# A nanobody against bacterial holo-[acyl-carrier-protein] synthase

The target is bacterial holo-[acyl-carrier-protein] synthase: MIVGIGVDIVDVGRVKDLLDRYRDRFVRRVFTDVEAGYARRSVREAERLAGRFAVKEAVLKAFGTGKSQGILWRDVETIRGAMGKPEVKLYGNAYTYMKKLKAGRIHVSITHDGGKAVAFVIIETEGMSA

The starting nanobody, numbered sequentially along its chain, is: DVQLVESGGGSVQAGGSLRLSCAASGRTSGYPNMAWFRQAPGKEREFVVAIERTVELASYADSVKGRFTISVDNAKDTVYLQMNSLKPEDTAVYYCAAGRRAGRRVGDFDYWGLGTQVTVSS

All structures and effects on binding described here are inferred by computation, not observed in experiments.

## CDR3 and the CDR2 segment around Leu57

Step 1 changes the nanobody's glycine 103 to glutamate, in CDR3, and predicted binding is unchanged. The glycine only grazes target Arg21, while the glutamate lies near the similarly charged target Asp17. Binder Ala102 also settles against Asp17, which may offset the repulsion. The starting sequence remains the best design so far.

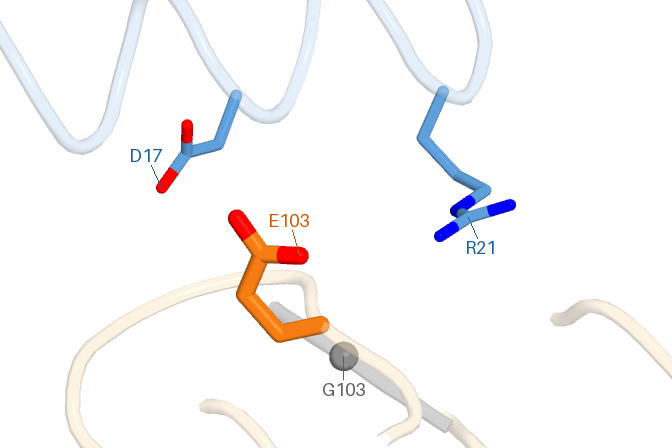
Glycine 103 to glutamate near target Asp17 and Arg21, with the old side chain in gray, the new one in orange and target residues in blue. The close-ups each come from a single predicted structure, whose polar contacts are dashed; only those that persist from model to model count as bonds in the text.

Step 2 makes two CDR2 substitutions, glutamate 56 to alanine and leucine 57 to valine, and computed binding goes down. Position 56 loses its backbone hydrogen bond to target Arg29. Valine still lies against target Tyr22 and Phe26, but trades Arg25 for Arg29 and lacks the leucine's backbone hydrogen bond to Tyr22. Either substitution could be responsible, and neither is kept.

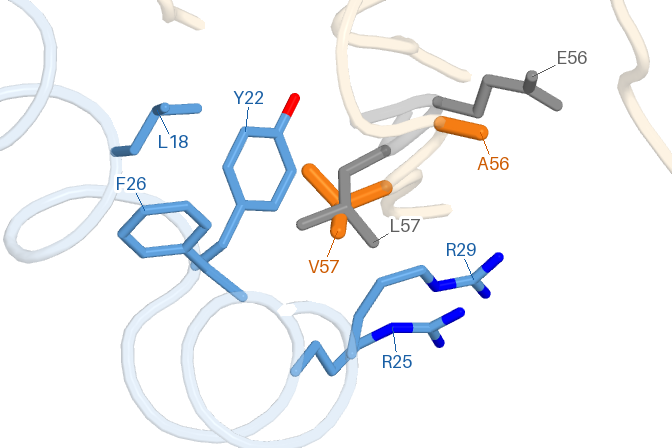
Glutamate 56 to alanine and leucine 57 to valine, with target Leu18, Tyr22, Arg25, Phe26 and Arg29.

In step 3, leucine 57 to isoleucine is predicted to diminish binding. Isoleucine retains the packing against target Tyr22, Arg25 and Phe26 and adds Arg29, yet the backbone hydrogen bond to Tyr22 disappears. The two side chains are equal in size, so branching next to the backbone may be what disturbs the fit.

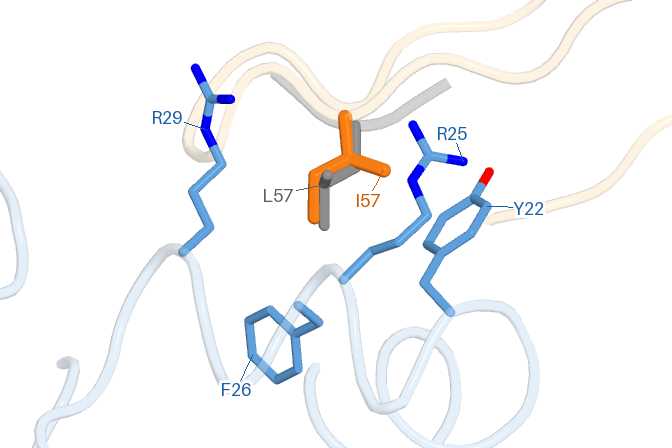
Leucine 57 to isoleucine among target Tyr22, Arg25, Phe26 and Arg29.

Step 4 combines valine 106 to alanine with aspartate 110 to glutamate, both in CDR3, and computed binding holds level. Neither position makes lasting contact with the target before or after, which probably explains the indifference. The pair is not adopted.

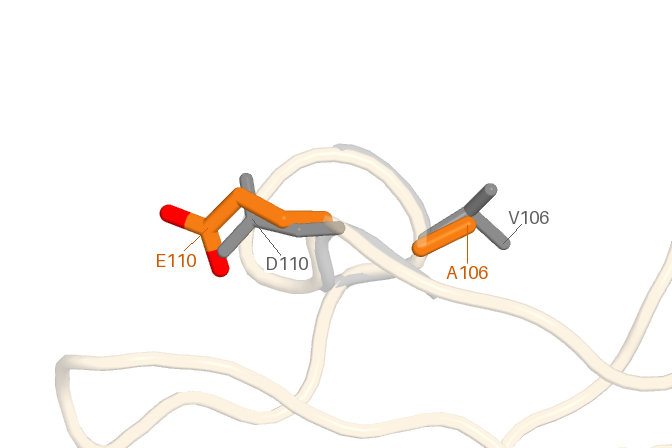
Valine 106 to alanine and aspartate 110 to glutamate, with no target residue near enough to be drawn.

With leucine 57 to valine alone, the design in step 5 is expected to be a weaker binder. Position 57 loses its contact with target Phe26 and its backbone hydrogen bond to Tyr22, and a new salt bridge from binder Glu56 to target Arg29 does not compensate. Valine branches at the same carbon as isoleucine, supporting the inference that this site prefers leucine's shape. Leu57 stays.

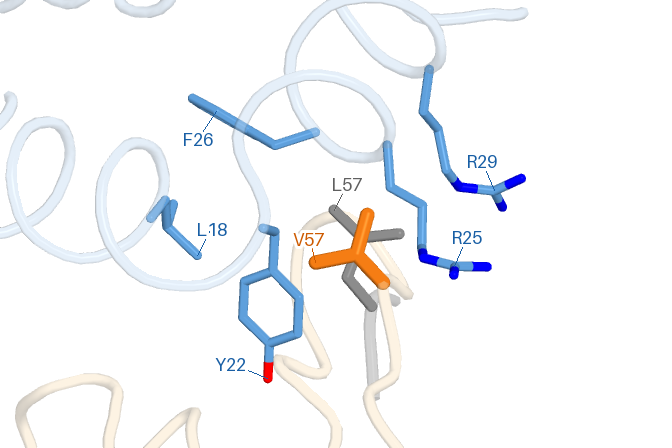
Leucine 57 to valine, with target Leu18, Tyr22, Arg25, Phe26 and Arg29.

## CDR3 and the target helix bearing Asp17

Step 6 changes arginine 101 to tyrosine, in CDR3, leaving predicted binding unchanged. The arginine forms a salt bridge with target Asp17 and a hydrogen bond to the backbone of Gly13. Tyrosine instead hydrogen-bonds to target Asp11 and rests against Arg14 and Asp17, while binder Ala102 gains a backbone hydrogen bond to Asp17. One set of polar contacts apparently replaces the other, and arginine is retained.

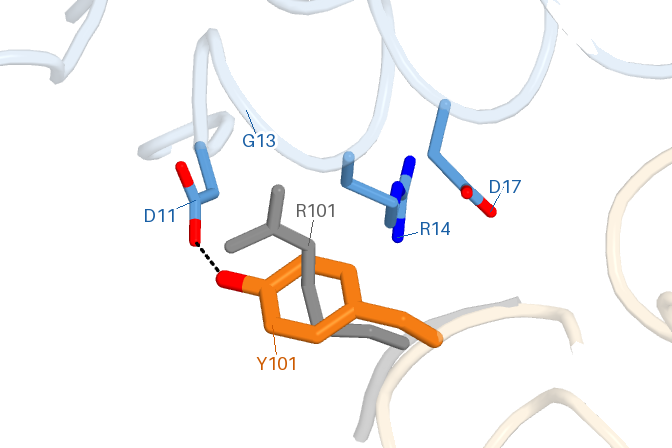
Arginine 101 to tyrosine beside target Asp11, Gly13, Arg14 and Asp17.

Step 7 pairs threonine 54 to tyrosine, in CDR2, with arginine 101 to leucine, and predicted binding is reduced. Tyr54 exchanges the threonine's packing against target Phe53 and Trp73 for a backbone hydrogen bond to Trp73. Leu101 merely brushes target Gly13, Arg14 and Asp17, and its hydrocarbon side chain cannot replace the arginine's polar bonds. That is a plausible cause, although this step cannot separate the substitutions.

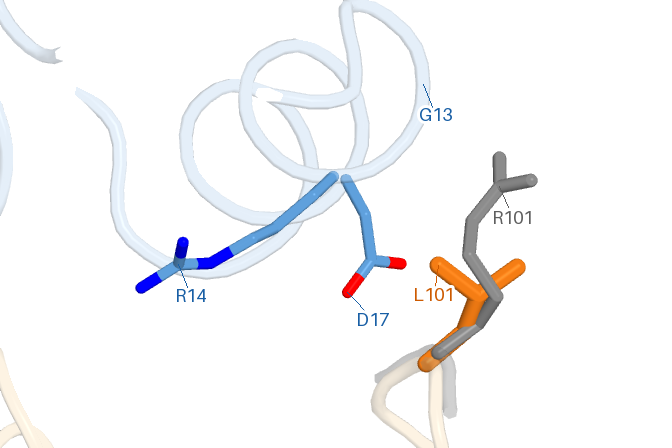
Arginine 101 to leucine near target Gly13, Arg14 and Asp17.

Step 8 tests arginine 101 to aspartate, and computed binding goes down. The aspartate still touches target Asp17, but like charges now meet where there was a salt bridge, and the hydrogen bond to Gly13 is gone. The charge reversal probably accounts for the drop.

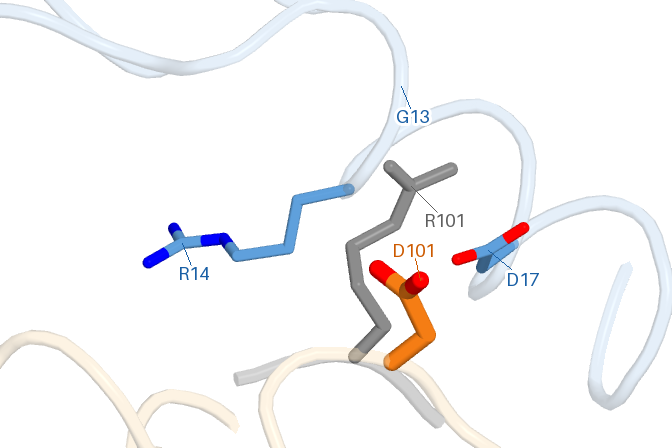
Arginine 101 to aspartate, with target Gly13, Arg14 and Asp17.

In step 9, glycine 103 to aspartate makes no appreciable difference to predicted binding. Like the glycine, aspartate only skims target Arg21, though binder Thr54 gains a backbone hydrogen bond to target Trp73. Position 103 seems peripheral enough to accept either acidic residue. The best design so far is still the starting one.

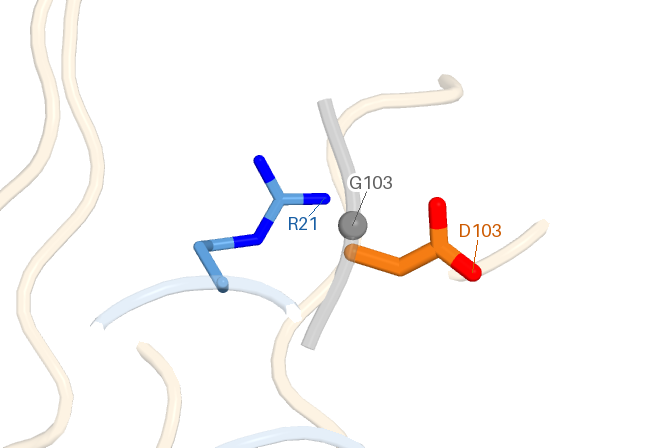
Glycine 103 to aspartate near target Arg21.

## The loops facing Arg14, Leu18 and Trp73

Step 10 makes two substitutions, threonine 54 to arginine in CDR2 and alanine 102 to valine in CDR3, and predicted binding is improved. Position 54 gives up packing against target Phe53 and Trp73 and forms a salt bridge with target Glu57. Where alanine scarcely reaches the target, the larger valine lies against Asp17, Leu18 and Arg21. Charge pairing, added nonpolar contact or both could supply the gain. This becomes the best design so far.

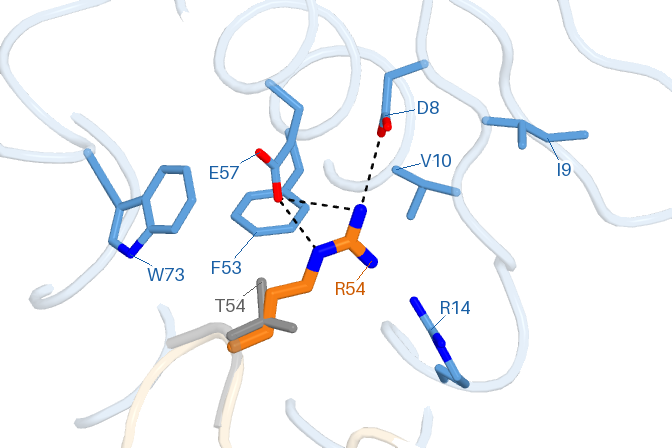
Threonine 54 to arginine, with target residues including Arg14, Phe53, Glu57 and Trp73.

Step 11 changes glutamate 52 to aspartate, in CDR2, and is predicted to boost binding. Glu52 pairs with target Arg14 in the starting model, but in the step 10 design it only rests against Leu18. Aspartate keeps that contact and restores the salt bridge, suggesting that the shorter side chain places its charge better. Although binder Val102 slips away from target Arg21, this is now the best design so far, carrying Asp52, Arg54 and Val102.

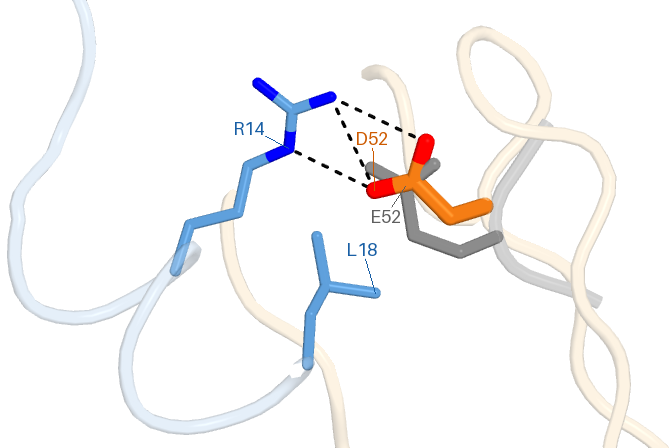
Glutamate 52 to aspartate beside target Arg14 and Leu18.

In step 12, aspartate 52 to leucine and glutamate 56 to serine together send computed binding sharply down. The nanobody can no longer be placed reliably on the target, so there are no new contacts to interpret. Leucine cannot form the salt bridge to target Arg14, and the backbone hydrogen bond from position 56 to target Arg29 may also suffer, but the cause is unresolved.

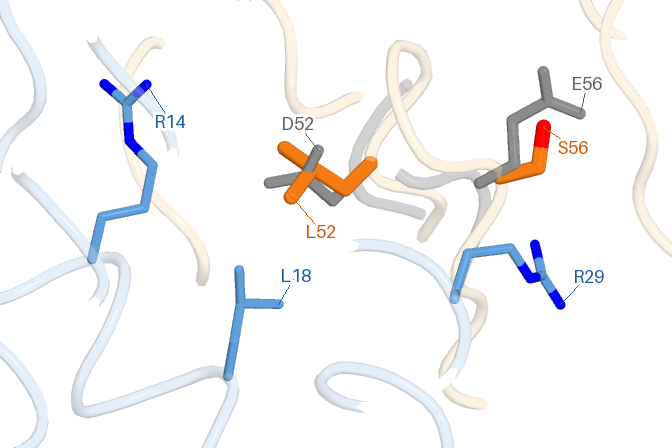
Aspartate 52 to leucine and glutamate 56 to serine, with target Arg14, Leu18 and Arg29.

Step 13 combines proline 32 to aspartate, in CDR1, with aspartate 52 to tryptophan, and the result is expected to be a weaker binder. Asp32 turns the proline's contact with target Arg14 into a salt bridge, while Trp52 loses its own salt bridge and lies against Arg14 and Leu18. Binder Val55 loses contact with target Leu18 and Phe26, and binder Arg54 loses a backbone hydrogen bond to Trp73. The bulky ring may displace CDR2, though removing the proline could also matter.

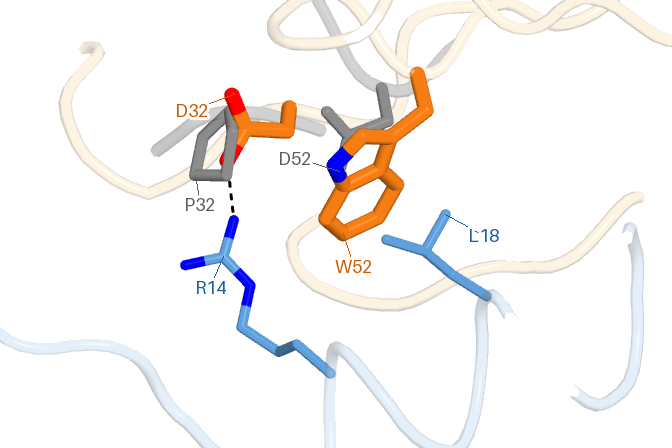
Proline 32 to aspartate and aspartate 52 to tryptophan, with target Arg14 and Leu18.

Step 14 returns arginine 54 to threonine, and predicted binding is unchanged. The salt bridge to target Glu57 goes, but threonine regains Phe53 and preserves the packing and backbone hydrogen bond that the arginine makes with Trp73 in this design. The salt bridge thus appears dispensable, which points to Val102 as the likelier source of the gain in step 10, although position 52 has changed since. Arg54 stays.

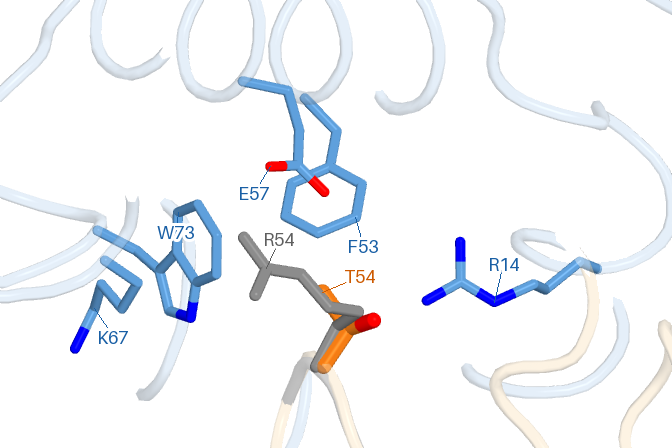
Arginine 54 to threonine, with target Arg14, Phe53, Glu57, Lys67 and Trp73.

In step 15, aspartate 52 to glutamine reduces predicted binding. The neutral glutamine touches target Leu18 and Tyr22 but cannot make the salt bridge to Arg14. Binder Ser59 and Val102 also lose their backbone hydrogen bonds to target Tyr22 and Asp17, respectively. Taken with glutamate, leucine and tryptophan, this suggests that position 52 needs both negative charge and short reach.

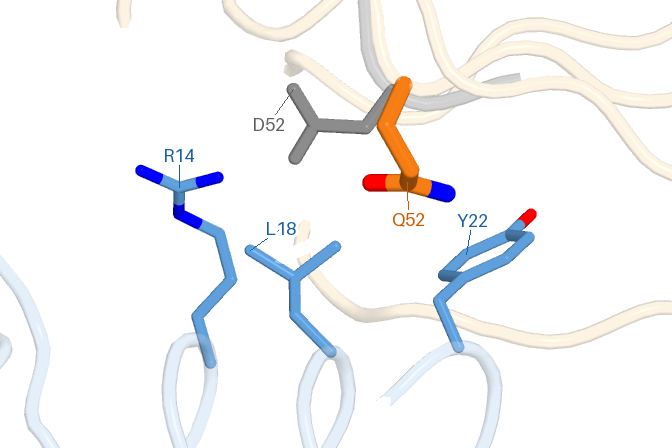
Aspartate 52 to glutamine near target Arg14, Leu18 and Tyr22.

Step 16 tries arginine 54 to tyrosine, and computed binding stays about the same. Tyrosine lacks the salt bridge to target Glu57 and the packing against Trp73, but keeps the backbone hydrogen bond to Trp73. This tolerance suggests that Leu101 was the costly substitution in step 7, albeit in a different background. The best design so far keeps its arginine.

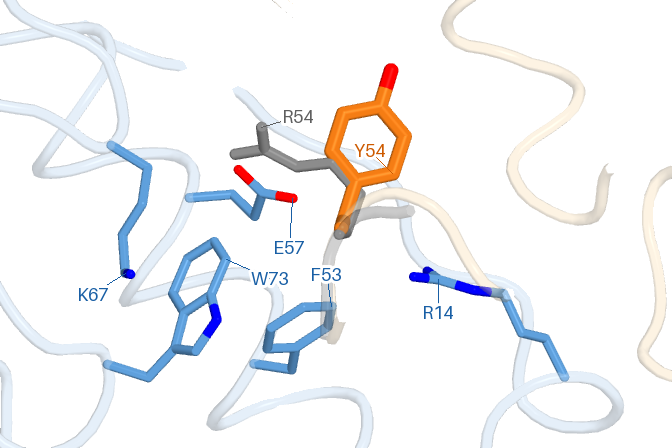
Arginine 54 to tyrosine, with target Arg14, Phe53, Glu57, Lys67 and Trp73.

## The patches around Tyr22 and Asp17

Step 17 joins proline 32 to phenylalanine with leucine 57 to tyrosine, and predicted binding is greatly reduced. No dependable model of the complex emerges. Large rings might crowd the proline's place against target Arg14 or the leucine's among target Tyr22, Arg25 and Phe26, but neither substitution can be singled out.

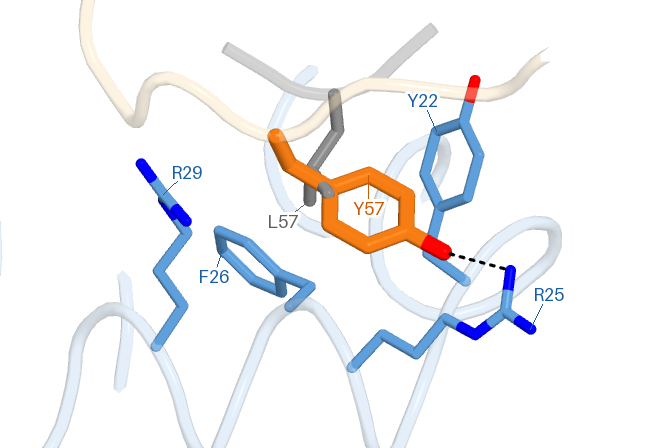
Leucine 57 to tyrosine, with target Tyr22, Arg25, Phe26 and Arg29.

In step 18, arginine 101 to glutamate is predicted to diminish binding severely. The salt bridge to target Asp17 and the hydrogen bond to Gly13 give way to a negative charge near both Asp11 and Asp17. Binder Pro32, Val55 and Val102 lose contacts too. As with aspartate at this position, repulsion is the likely cause, and here it seems to loosen all three loops.

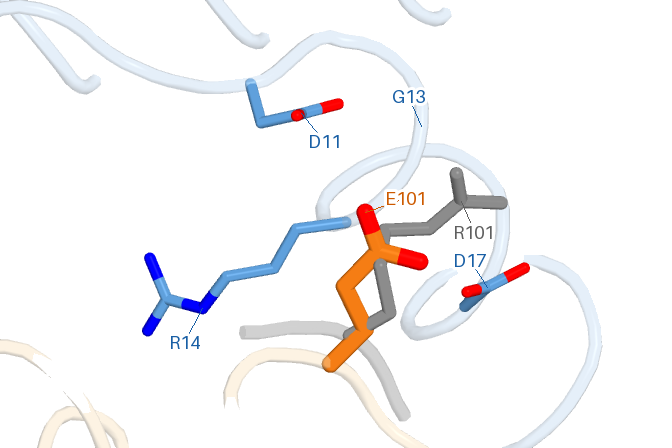
Arginine 101 to glutamate beside target Asp11, Gly13, Arg14 and Asp17.

## The interface as a whole

The best design overall comes from step 11 and carries glutamate 52 to aspartate, threonine 54 to arginine and alanine 102 to valine. Its interface is modelled with confidence, and it is expected to be a much stronger binder than the starting nanobody.

Its sequence is: DVQLVESGGGSVQAGGSLRLSCAASGRTSGYPNMAWFRQAPGKEREFVVAIDRRVELASYADSVKGRFTISVDNAKDTVYLQMNSLKPEDTAVYYCAAGRRVGRRVGDFDYWGLGTQVTVSS

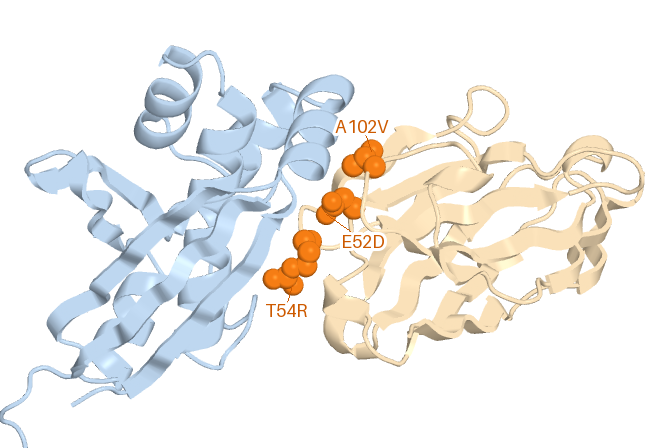
The final complex, with the target in pale blue, the nanobody in pale orange and the side chains that differ from the start as orange spheres.

In CDR2, the predictions favor a short acidic side chain at position 52, paired with target Arg14, and leucine at 57, fitted against target Tyr22, Arg25 and Phe26. Between them, binder Val55 occupies a hydrophobic patch formed by target Leu18, Phe26, Val30 and Phe53, although no step tests an alternative. Backbone hydrogen bonds to target Tyr22, Arg29 and Trp73 line this loop. Position 54 is permissive, accepting arginine, threonine or tyrosine.

In CDR3, they favor a long hydrogen-bond donor at 101, arginine or tyrosine, facing the acidic patch of target Asp11 and Asp17. Valine at 102 probably helps by covering target Leu18. The substitutions tried at 103, 106 and 110 offer no predicted gain.

The predictions argue against negative charge at binder position 101, isoleucine or valine at 57, and neutral or bulky residues at 52. Pro32 in CDR1 is best left against target Arg14, though its replacements are tested only alongside other substitutions.